# Minibinder mutations against a Luteococcus DUF3846 protein

The target is a DUF3846 domain-containing protein from Luteococcus sp.

Target sequence: MSTTTQTQTMTVLVLDVDGTLTEQAVEVVGGDTQSLAIPRAAMGPDTMSAQYVGELLDMVVWCDEDGKVKELPSNPVATLAIATAIGLPGDFLVGRIVFVAHDDQERQVSVTQQQHALLAAHVEGAQAIHRMLGCPSVIIC

Starting binder: DERDRYREWLRKQIRFFKLLLRLIERLLETAPPDEAPGLRFYYEHAKKKKRRLERDPDDDRLFPPNRFTLSDRDRRRFAKWLEQIETADRRQ

Here is the predicted structure of the unmutated complex.
């Protein structure tokens, strides 16, 4: 049996600081579907640790644990998007925000097309609210 | 007292969602067809969150522990944000 000739990948969703939501394929190293390497890969090579933010639309939400020390840009659309799950945080989320689906066994799995569509609709709502508020000081403080 | 800070935060959360829902309702009156579905979808989730916060205001399980420890700075930011929304709401 050969397991070294097949690459396991997983699709996650990334909400970038400009409010753009995209799919990203990440490699599942060694078949480890519980690894924090999965969300870290979608944040970029400079990410040393992923921080759990909450759950939105049955996806686990992750951010860069060191994002504020690194002075990553604020992500006001993501902050509004997560508020319906965990309330309005007292501070912005910063950097790329990663959404990872999971199954009934708490294993990380690829997001489905339906999950992507639902999150996109939710994010579009957050984008519209953000545009109306118009000023970073409304979200920043 | 941490319990007093939590209850104050909770009241501000409920007020925030109340104002936000009214603001979204007004946005929907003039929303372009391509924005309206997303606003309605977000609105329903925000309404559900507000109802959960209101249903059991003494239940500390309404939000994840340790993720939302309010500081004095966070309270000022939240208050200022509410003031800006109230001002925008009244002008509209």
């Amino acid at each position: 049996m050969s397991t070294t000739t097949q690459t396991q990948t997983m699709t996650v969703l990334v909400l970038d600081v400009d409010g753009t939501l995209t799919e990203q394929a990440v490699e599942v190293v060694g078949g480890d579907t519980q690894s924090l390497a999965i969300p870290r890969a979608a944040m970029g090579p400079d990410t040393m640790s992923a921080q759990y933010v909450g759950e939105l639309l049955d996806m686990v939400v992750w951010c860069d644990e060191d994002g504020k020390v690194k002075e990553l840009p604020s992500n006001p659309v993501a902050t509004l998007a997560i508020a319906t799950a965990i309330g309005l945080p007292g501070d912005f989320l910063v950097g790329r925000i990663v959404f990872v689906a999971h199954d009934d066994q708490e294993r990380q799995v690829s997001v489905t097309q339906q999950q992507h569509a639902l999150l996109a609709a939710h994010v579009e709502g957050a984008q519209a609210i953000h545009r109306m508020l118009g000023c970073p000081s409304v979200i920043i403080c | 007292d941490e319990r007093d800070r939590y209850r104050e935060w909770l009241r501000k959360q409920i007020r925030f969602f109340k104002l936000l829902l009214r603001l979204i309702e007004r946005l929907l009156e003039t929303a372009p067809p391509d924005e309206a579905p997303g606003l309605r979808f977000y609105y329903e989730h925000a309404k559900k969150k507000k109802r959960r916060l209101e249903r059991d205001p003494d239940d500390d399980r309404l939000f994840p522990p340790n993720r939302f420890t309010l500081s004095d700075r966070d309270r000022r930011r939240f208050a200022k944000w509410l003031e800006q929304i109230e001002t925008a709401d009244r002008r509209q």

All structures and binding effects described here are model predictions, not experimental findings.

## L27I and K49D

Binder Leu27 rests on target Met132, while Lys49 lies across target Thr84, Ala85 and Ile86 and hydrogen-bonds to the Ala85 backbone. The mutant is predicted to destabilize the complex severely. No reliable pose emerges, perhaps because a short, negative aspartate cannot replace that hydrogen bond.

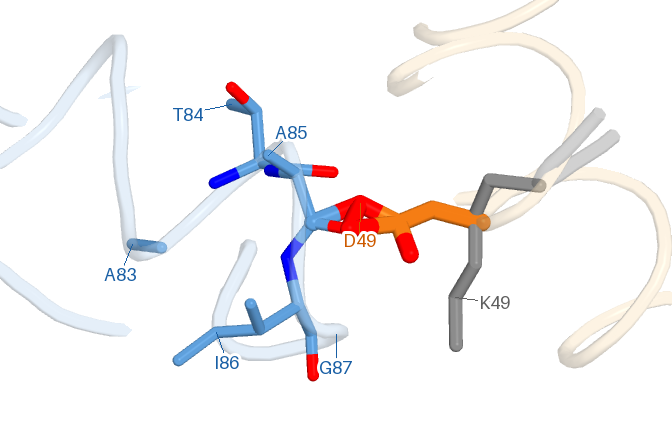
K49D near target Thr84 to Ile86, with the old side chain gray, the new one orange and target residues blue. The close-ups each come from a single predicted structure, whose polar contacts are dashed; the discussion ignores those that don't recur across predictions.

## F16L, Y42I and R67L

Phe16 touches target Leu88, and Arg67 hydrogen-bonds to the backbone of target Tyr52. Tyr42 bonds to the target's Leu80 backbone amid Thr84, His122, Gly125, Ala126 and Ile129. This mutant underperforms badly in silico, and its placement is uncertain. Isoleucine lacks tyrosine's reach and hydroxyl, although any of the mutations could contribute.

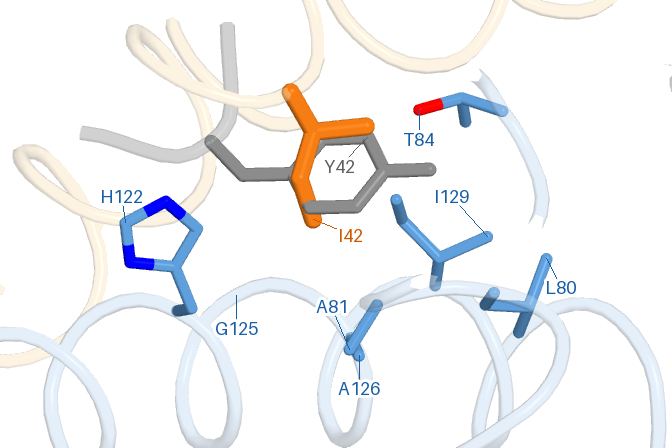
Y42I among target Leu80, Thr84, His122 and Ile129.

## A46P, K80R and W81F

Ala46 grazes target Thr84, Lys80 has no lasting contact, and Trp81 meets target Leu80, Leu88 and Leu133. The combination is expected to hurt greatly. The model cannot dock it with confidence, possibly because proline disrupts the binder's second helix.

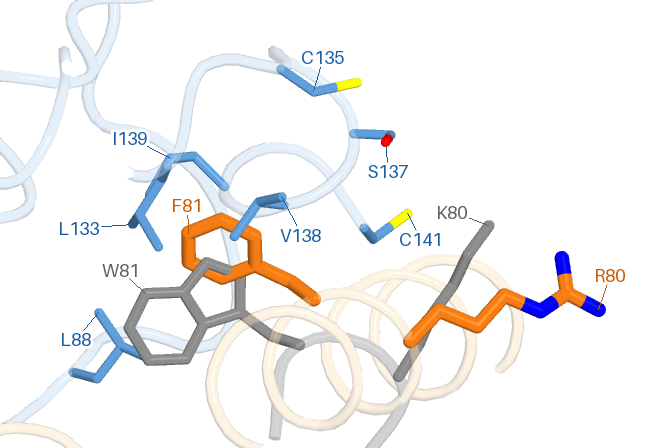
W81F and K80R overlaid on the earlier pose, near target Leu88 and Leu133.

## E35Q, F41W and K49W

Glu35 forms a salt bridge with target Arg131, Phe41 sits among target Leu57, Leu118, Ala121 and His122, and Lys49 bonds to target Ala85. Strong destabilization is predicted. With no dependable pose, crowding by either tryptophan is only a possible cause.

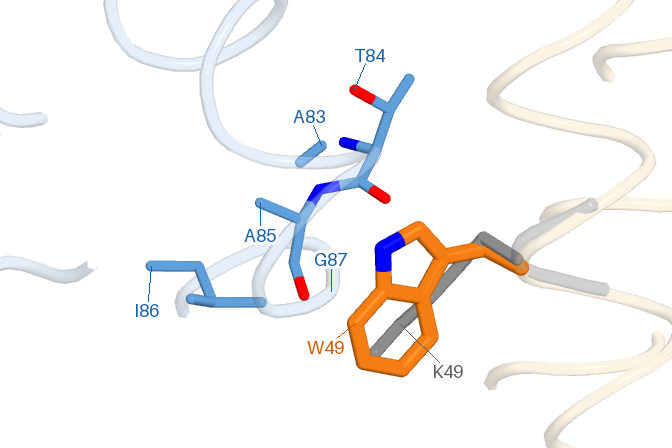
K49W overlaid on the earlier pose, beside target Thr84 to Ile86.

## F17I and A46Y

Phe17 covers target Ala83 and Gly87, and Ala46 sits at the edge of target Thr84. The mutant falls far below the starting design in silico. Its binding mode is unresolved; tyrosine may be too large for position 46, or isoleucine a poor substitute for the flat ring.

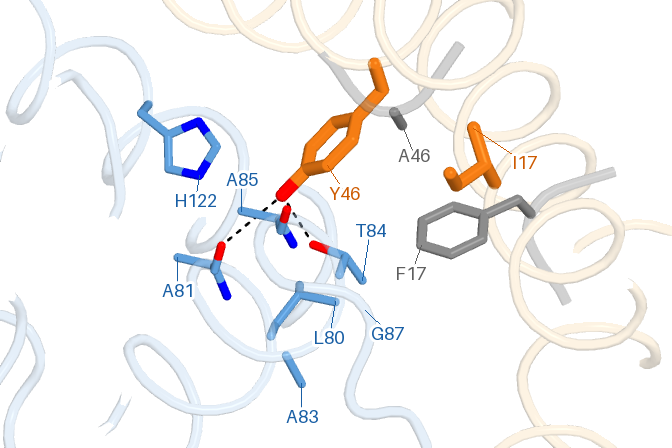
A46Y and F17I around target Ala83, Thr84 and Gly87.

## W9Y and P64I

Trp9 brushes target Ile86 and Leu88, and loop residue Pro64 brushes the same Ile86. These mutations are expected to make little difference, so the starting design remains the running best. Tyr9 hydrogen-bonds to the Leu88 backbone, Ile64 packs against Ile86, and binder Gln84 engages target Leu133. Why these additions bring no gain is unclear.

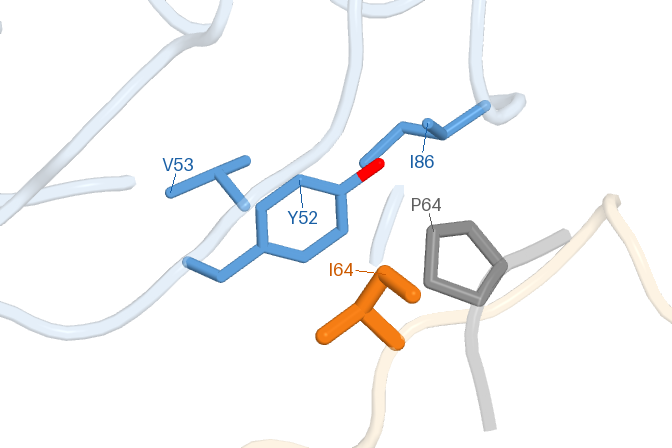
P64I near target Tyr52 and Ile86, with the old binder overlaid on the new pose.

## K49Q and D74V

Lys49 spans target Thr84 to Ile86, whereas Asp74, in the third helix, has no steady partner. The pair is predicted to destabilize the complex. The binder shifts, Val74 just reaches target Phe92, and Gln49 retains only Thr84. Lysine may be needed to reach the Ala85 carbonyl, where a target helix ends and positive charge is generally welcome.

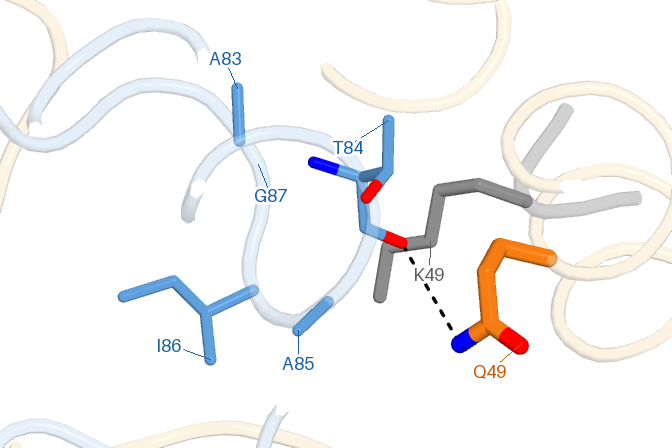
K49Q beside target Thr84, Ala85 and Ile86.

## Q13L and A46L

Gln13 lies against target Gly87 and hydrogen-bonds to the target's Leu88 backbone; Ala46 lightly touches target Thr84. In silico, the mutant underperforms by a wide margin. No credible pose results. Leucine cannot make glutamine's hydrogen bond, and it may also crowd position 46.

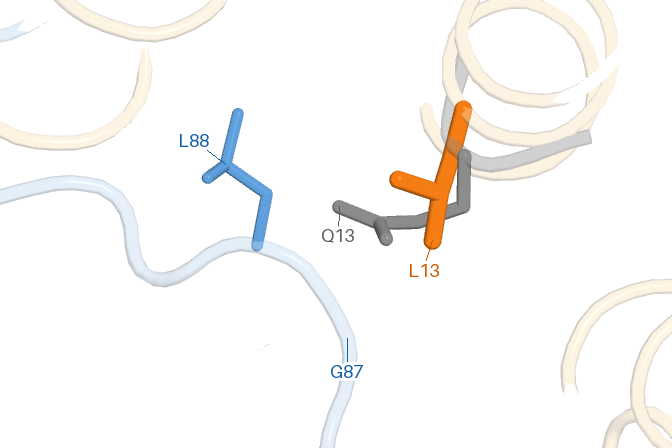
Q13L overlaid on the earlier pose, by target Gly87 and Leu88.

## R77F and F78L

In the third helix, Arg77 contacts target Cys141 and Phe78 contacts target Leu88. The mutant is predicted to stabilize the complex and becomes the running best. In a shifted pose, Phe77 lies along target Pro89, Gly90, Asp91 and Phe92, Leu78 only skims Leu88, and binder Arg73 gains a salt bridge to Asp91. The ring probably suits this loop's proline and aromatic surfaces, though neither mutation is tested alone.

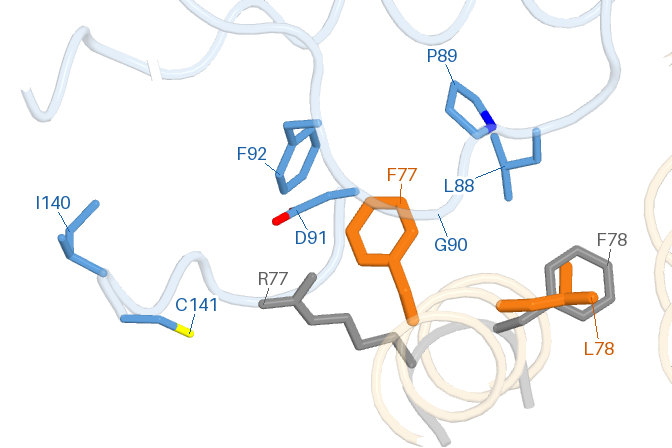
R77F and F78L along the target loop from Leu88 to Phe92.

## H45F and D74A

His45 nestles among target Leu57, Thr84 and His122, and Asp74 now touches target Gly90. Together, the mutations are expected to hurt. Phe45 and Ala74 keep the same partners, so contacts do not explain the decline.

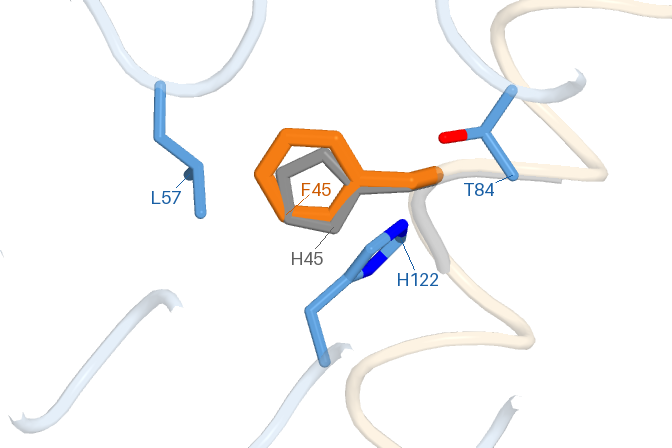
H45F among target Leu57, Thr84 and His122.

## Q13M and Y42W

Gln13 and Tyr42 hydrogen-bond to the target backbone at Leu88 and Leu80, respectively. Replacing both is predicted to be highly destabilizing. The model finds no convincing arrangement, plausibly because methionine lacks the amide and tryptophan is wider and has no hydroxyl.

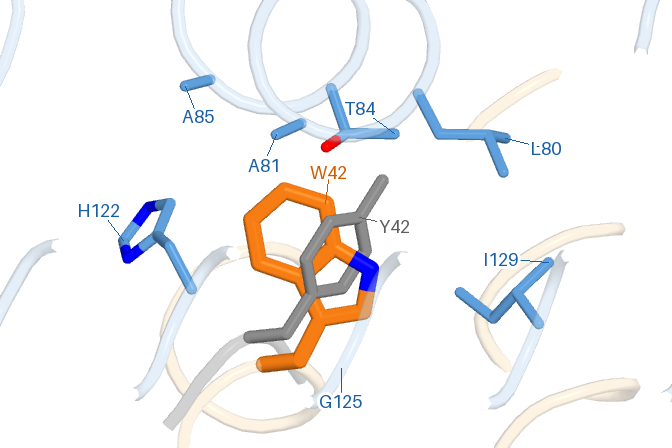
Y42W near target Leu80, Thr84, His122 and Ile129.

## H45F, P57L and W81M

His45 contacts target Leu57, Thr84 and His122, while binder Pro57 has no persistent partner. Trp81 now meets target Leu80, Leu88, Phe92, Leu133 and Pro136. This mutant outperforms the running best in silico, and all three mutations carry forward.

Phe45 keeps histidine's partners, binder Leu57 stays off the interface, and Met81 retains only Leu88 and Phe92. Binder Phe17 gains target Thr84 and binder Gln92 gains target Met132, while the Glu35 salt bridge and binder Leu39's contact with target Ala128 disappear. Flexible methionine may let the helices settle better. H45F also appears in the preceding underperformer with D74A, so its own effect is unresolved.

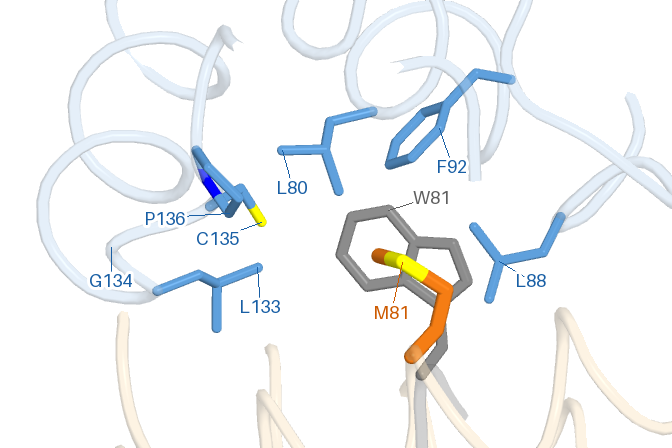
W81M near target Leu88, Phe92 and Leu133.

## F41Y and Y42K

Phe41 occupies the patch around target Leu57 and Leu118, while Tyr42 reaches between target helices to Leu80. The mutations are expected to hurt substantially. No trustworthy pose remains; lysine would probably bury a charge in largely nonpolar surroundings.

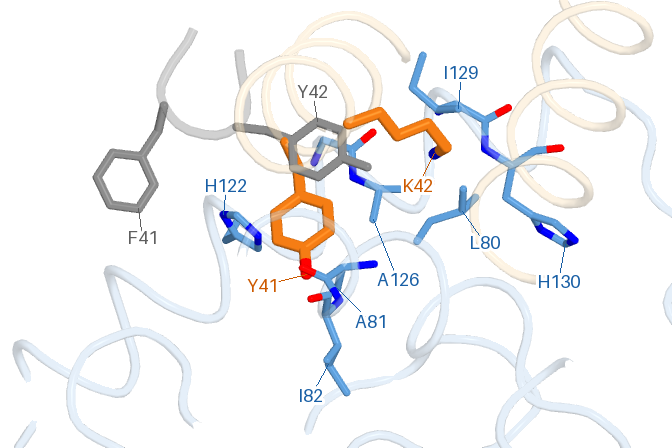
Y42K and F41Y overlaid on the earlier pose, near target Leu80, His122 and Ile129.

## F17M, F45T and Q92L

Phe17 covers target Ala83, Thr84 and Gly87, Phe45 touches target Leu57, Thr84 and His122, and terminal Gln92 meets target Met132. The mutant performs about as well as the running best in silico and is not retained. Met17 keeps only Ala83, Leu92 stays on Met132, and binder Tyr42 loses its packing against target Leu80. Thr45 contacts only His122, but a new hydrogen bond there may offset the lost packing.

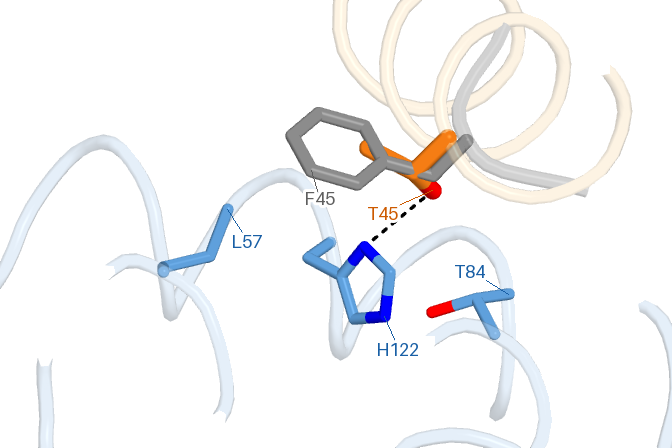
F45T near target Leu57, Thr84 and His122.

## F41N and D74N

Phe41 fills the space among target Leu57, Leu118, Ala121 and His122, and Asp74 adjoins target Gly90. The predicted effect is destabilizing. Asn74 keeps its contact, but Asn41 hardly reaches Leu118 and His122, and binder Phe17, Leu78 and Gln92 also lose packing. Small, polar asparagine likely leaves the hydrophobic patch uncovered.

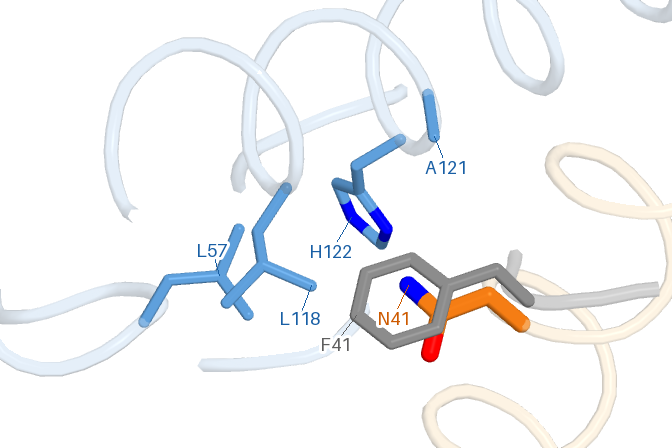
F41N near target Leu57, Leu118, Ala121 and His122.

## K49L, D74E and F77L

Lys49 bonds to target Ala85, Asp74 touches target Gly90, and Phe77 lines the target loop from Pro89 to Phe92. The mutant underperforms sharply in silico. It has no well-defined pose, and losing the lysine's hydrogen bond or the aromatic ring could be responsible.

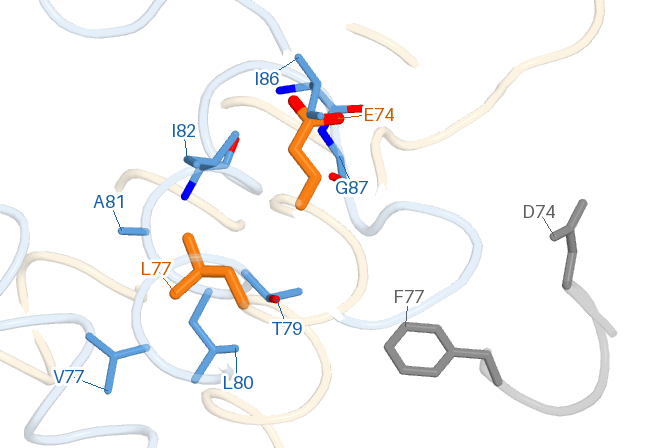
F77L and D74E overlaid on the earlier pose, with target Leu80, Ile86 and Gly87.

## Final design and target preferences

The best design carries H45F, P57L, R77F, F78L and W81M. It far outperforms the starting binder in silico, with a confidently modelled interface.

Final binder: DERDRYREWLRKQIRFFKLLLRLIERLLETAPPDEAPGLRFYYEFAKKKKRRLERDLDDDRLFPPNRFTLSDRDRRFLAKMLEQIETADRRQ

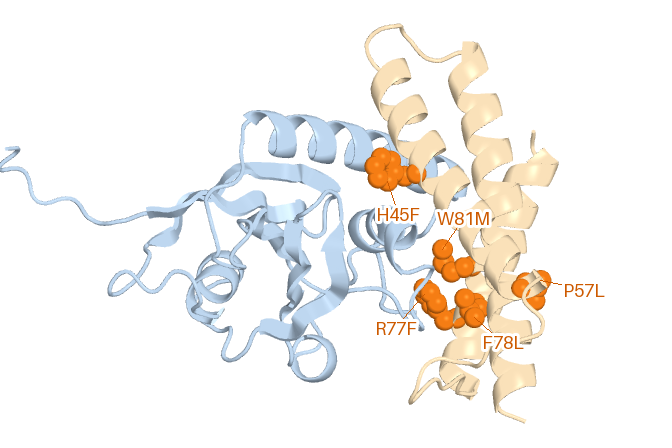
The final complex, with the target pale blue, the binder pale orange and mutated side chains as orange spheres.

The predictions favor a mostly hydrophobic interface with polar anchors to the target backbone. Binder Gln13, Tyr42 and Lys49 supply those anchors at target Leu88, Leu80 and Ala85. Phe41 covers the target's Leu57 and Leu118 patch, and Phe77 lines its Pro89 to Phe92 loop, supported by Arg73's salt bridge and nonpolar Leu78 and Met81. Phe16 and Phe17 cover the stretch around target Gly87, while aliphatic residues at binder positions 20, 23, 24, 27 and 85 meet target Ile129, Met132 and Leu133. Positions 17 and 45 appear more tolerant, accepting methionine and threonine.

The predictions disfavor replacing the backbone anchors, Phe41 or Asp74, and putting proline or bulky residues at Ala46. Because every mutant combines mutations, these preferences remain inferences about individual positions.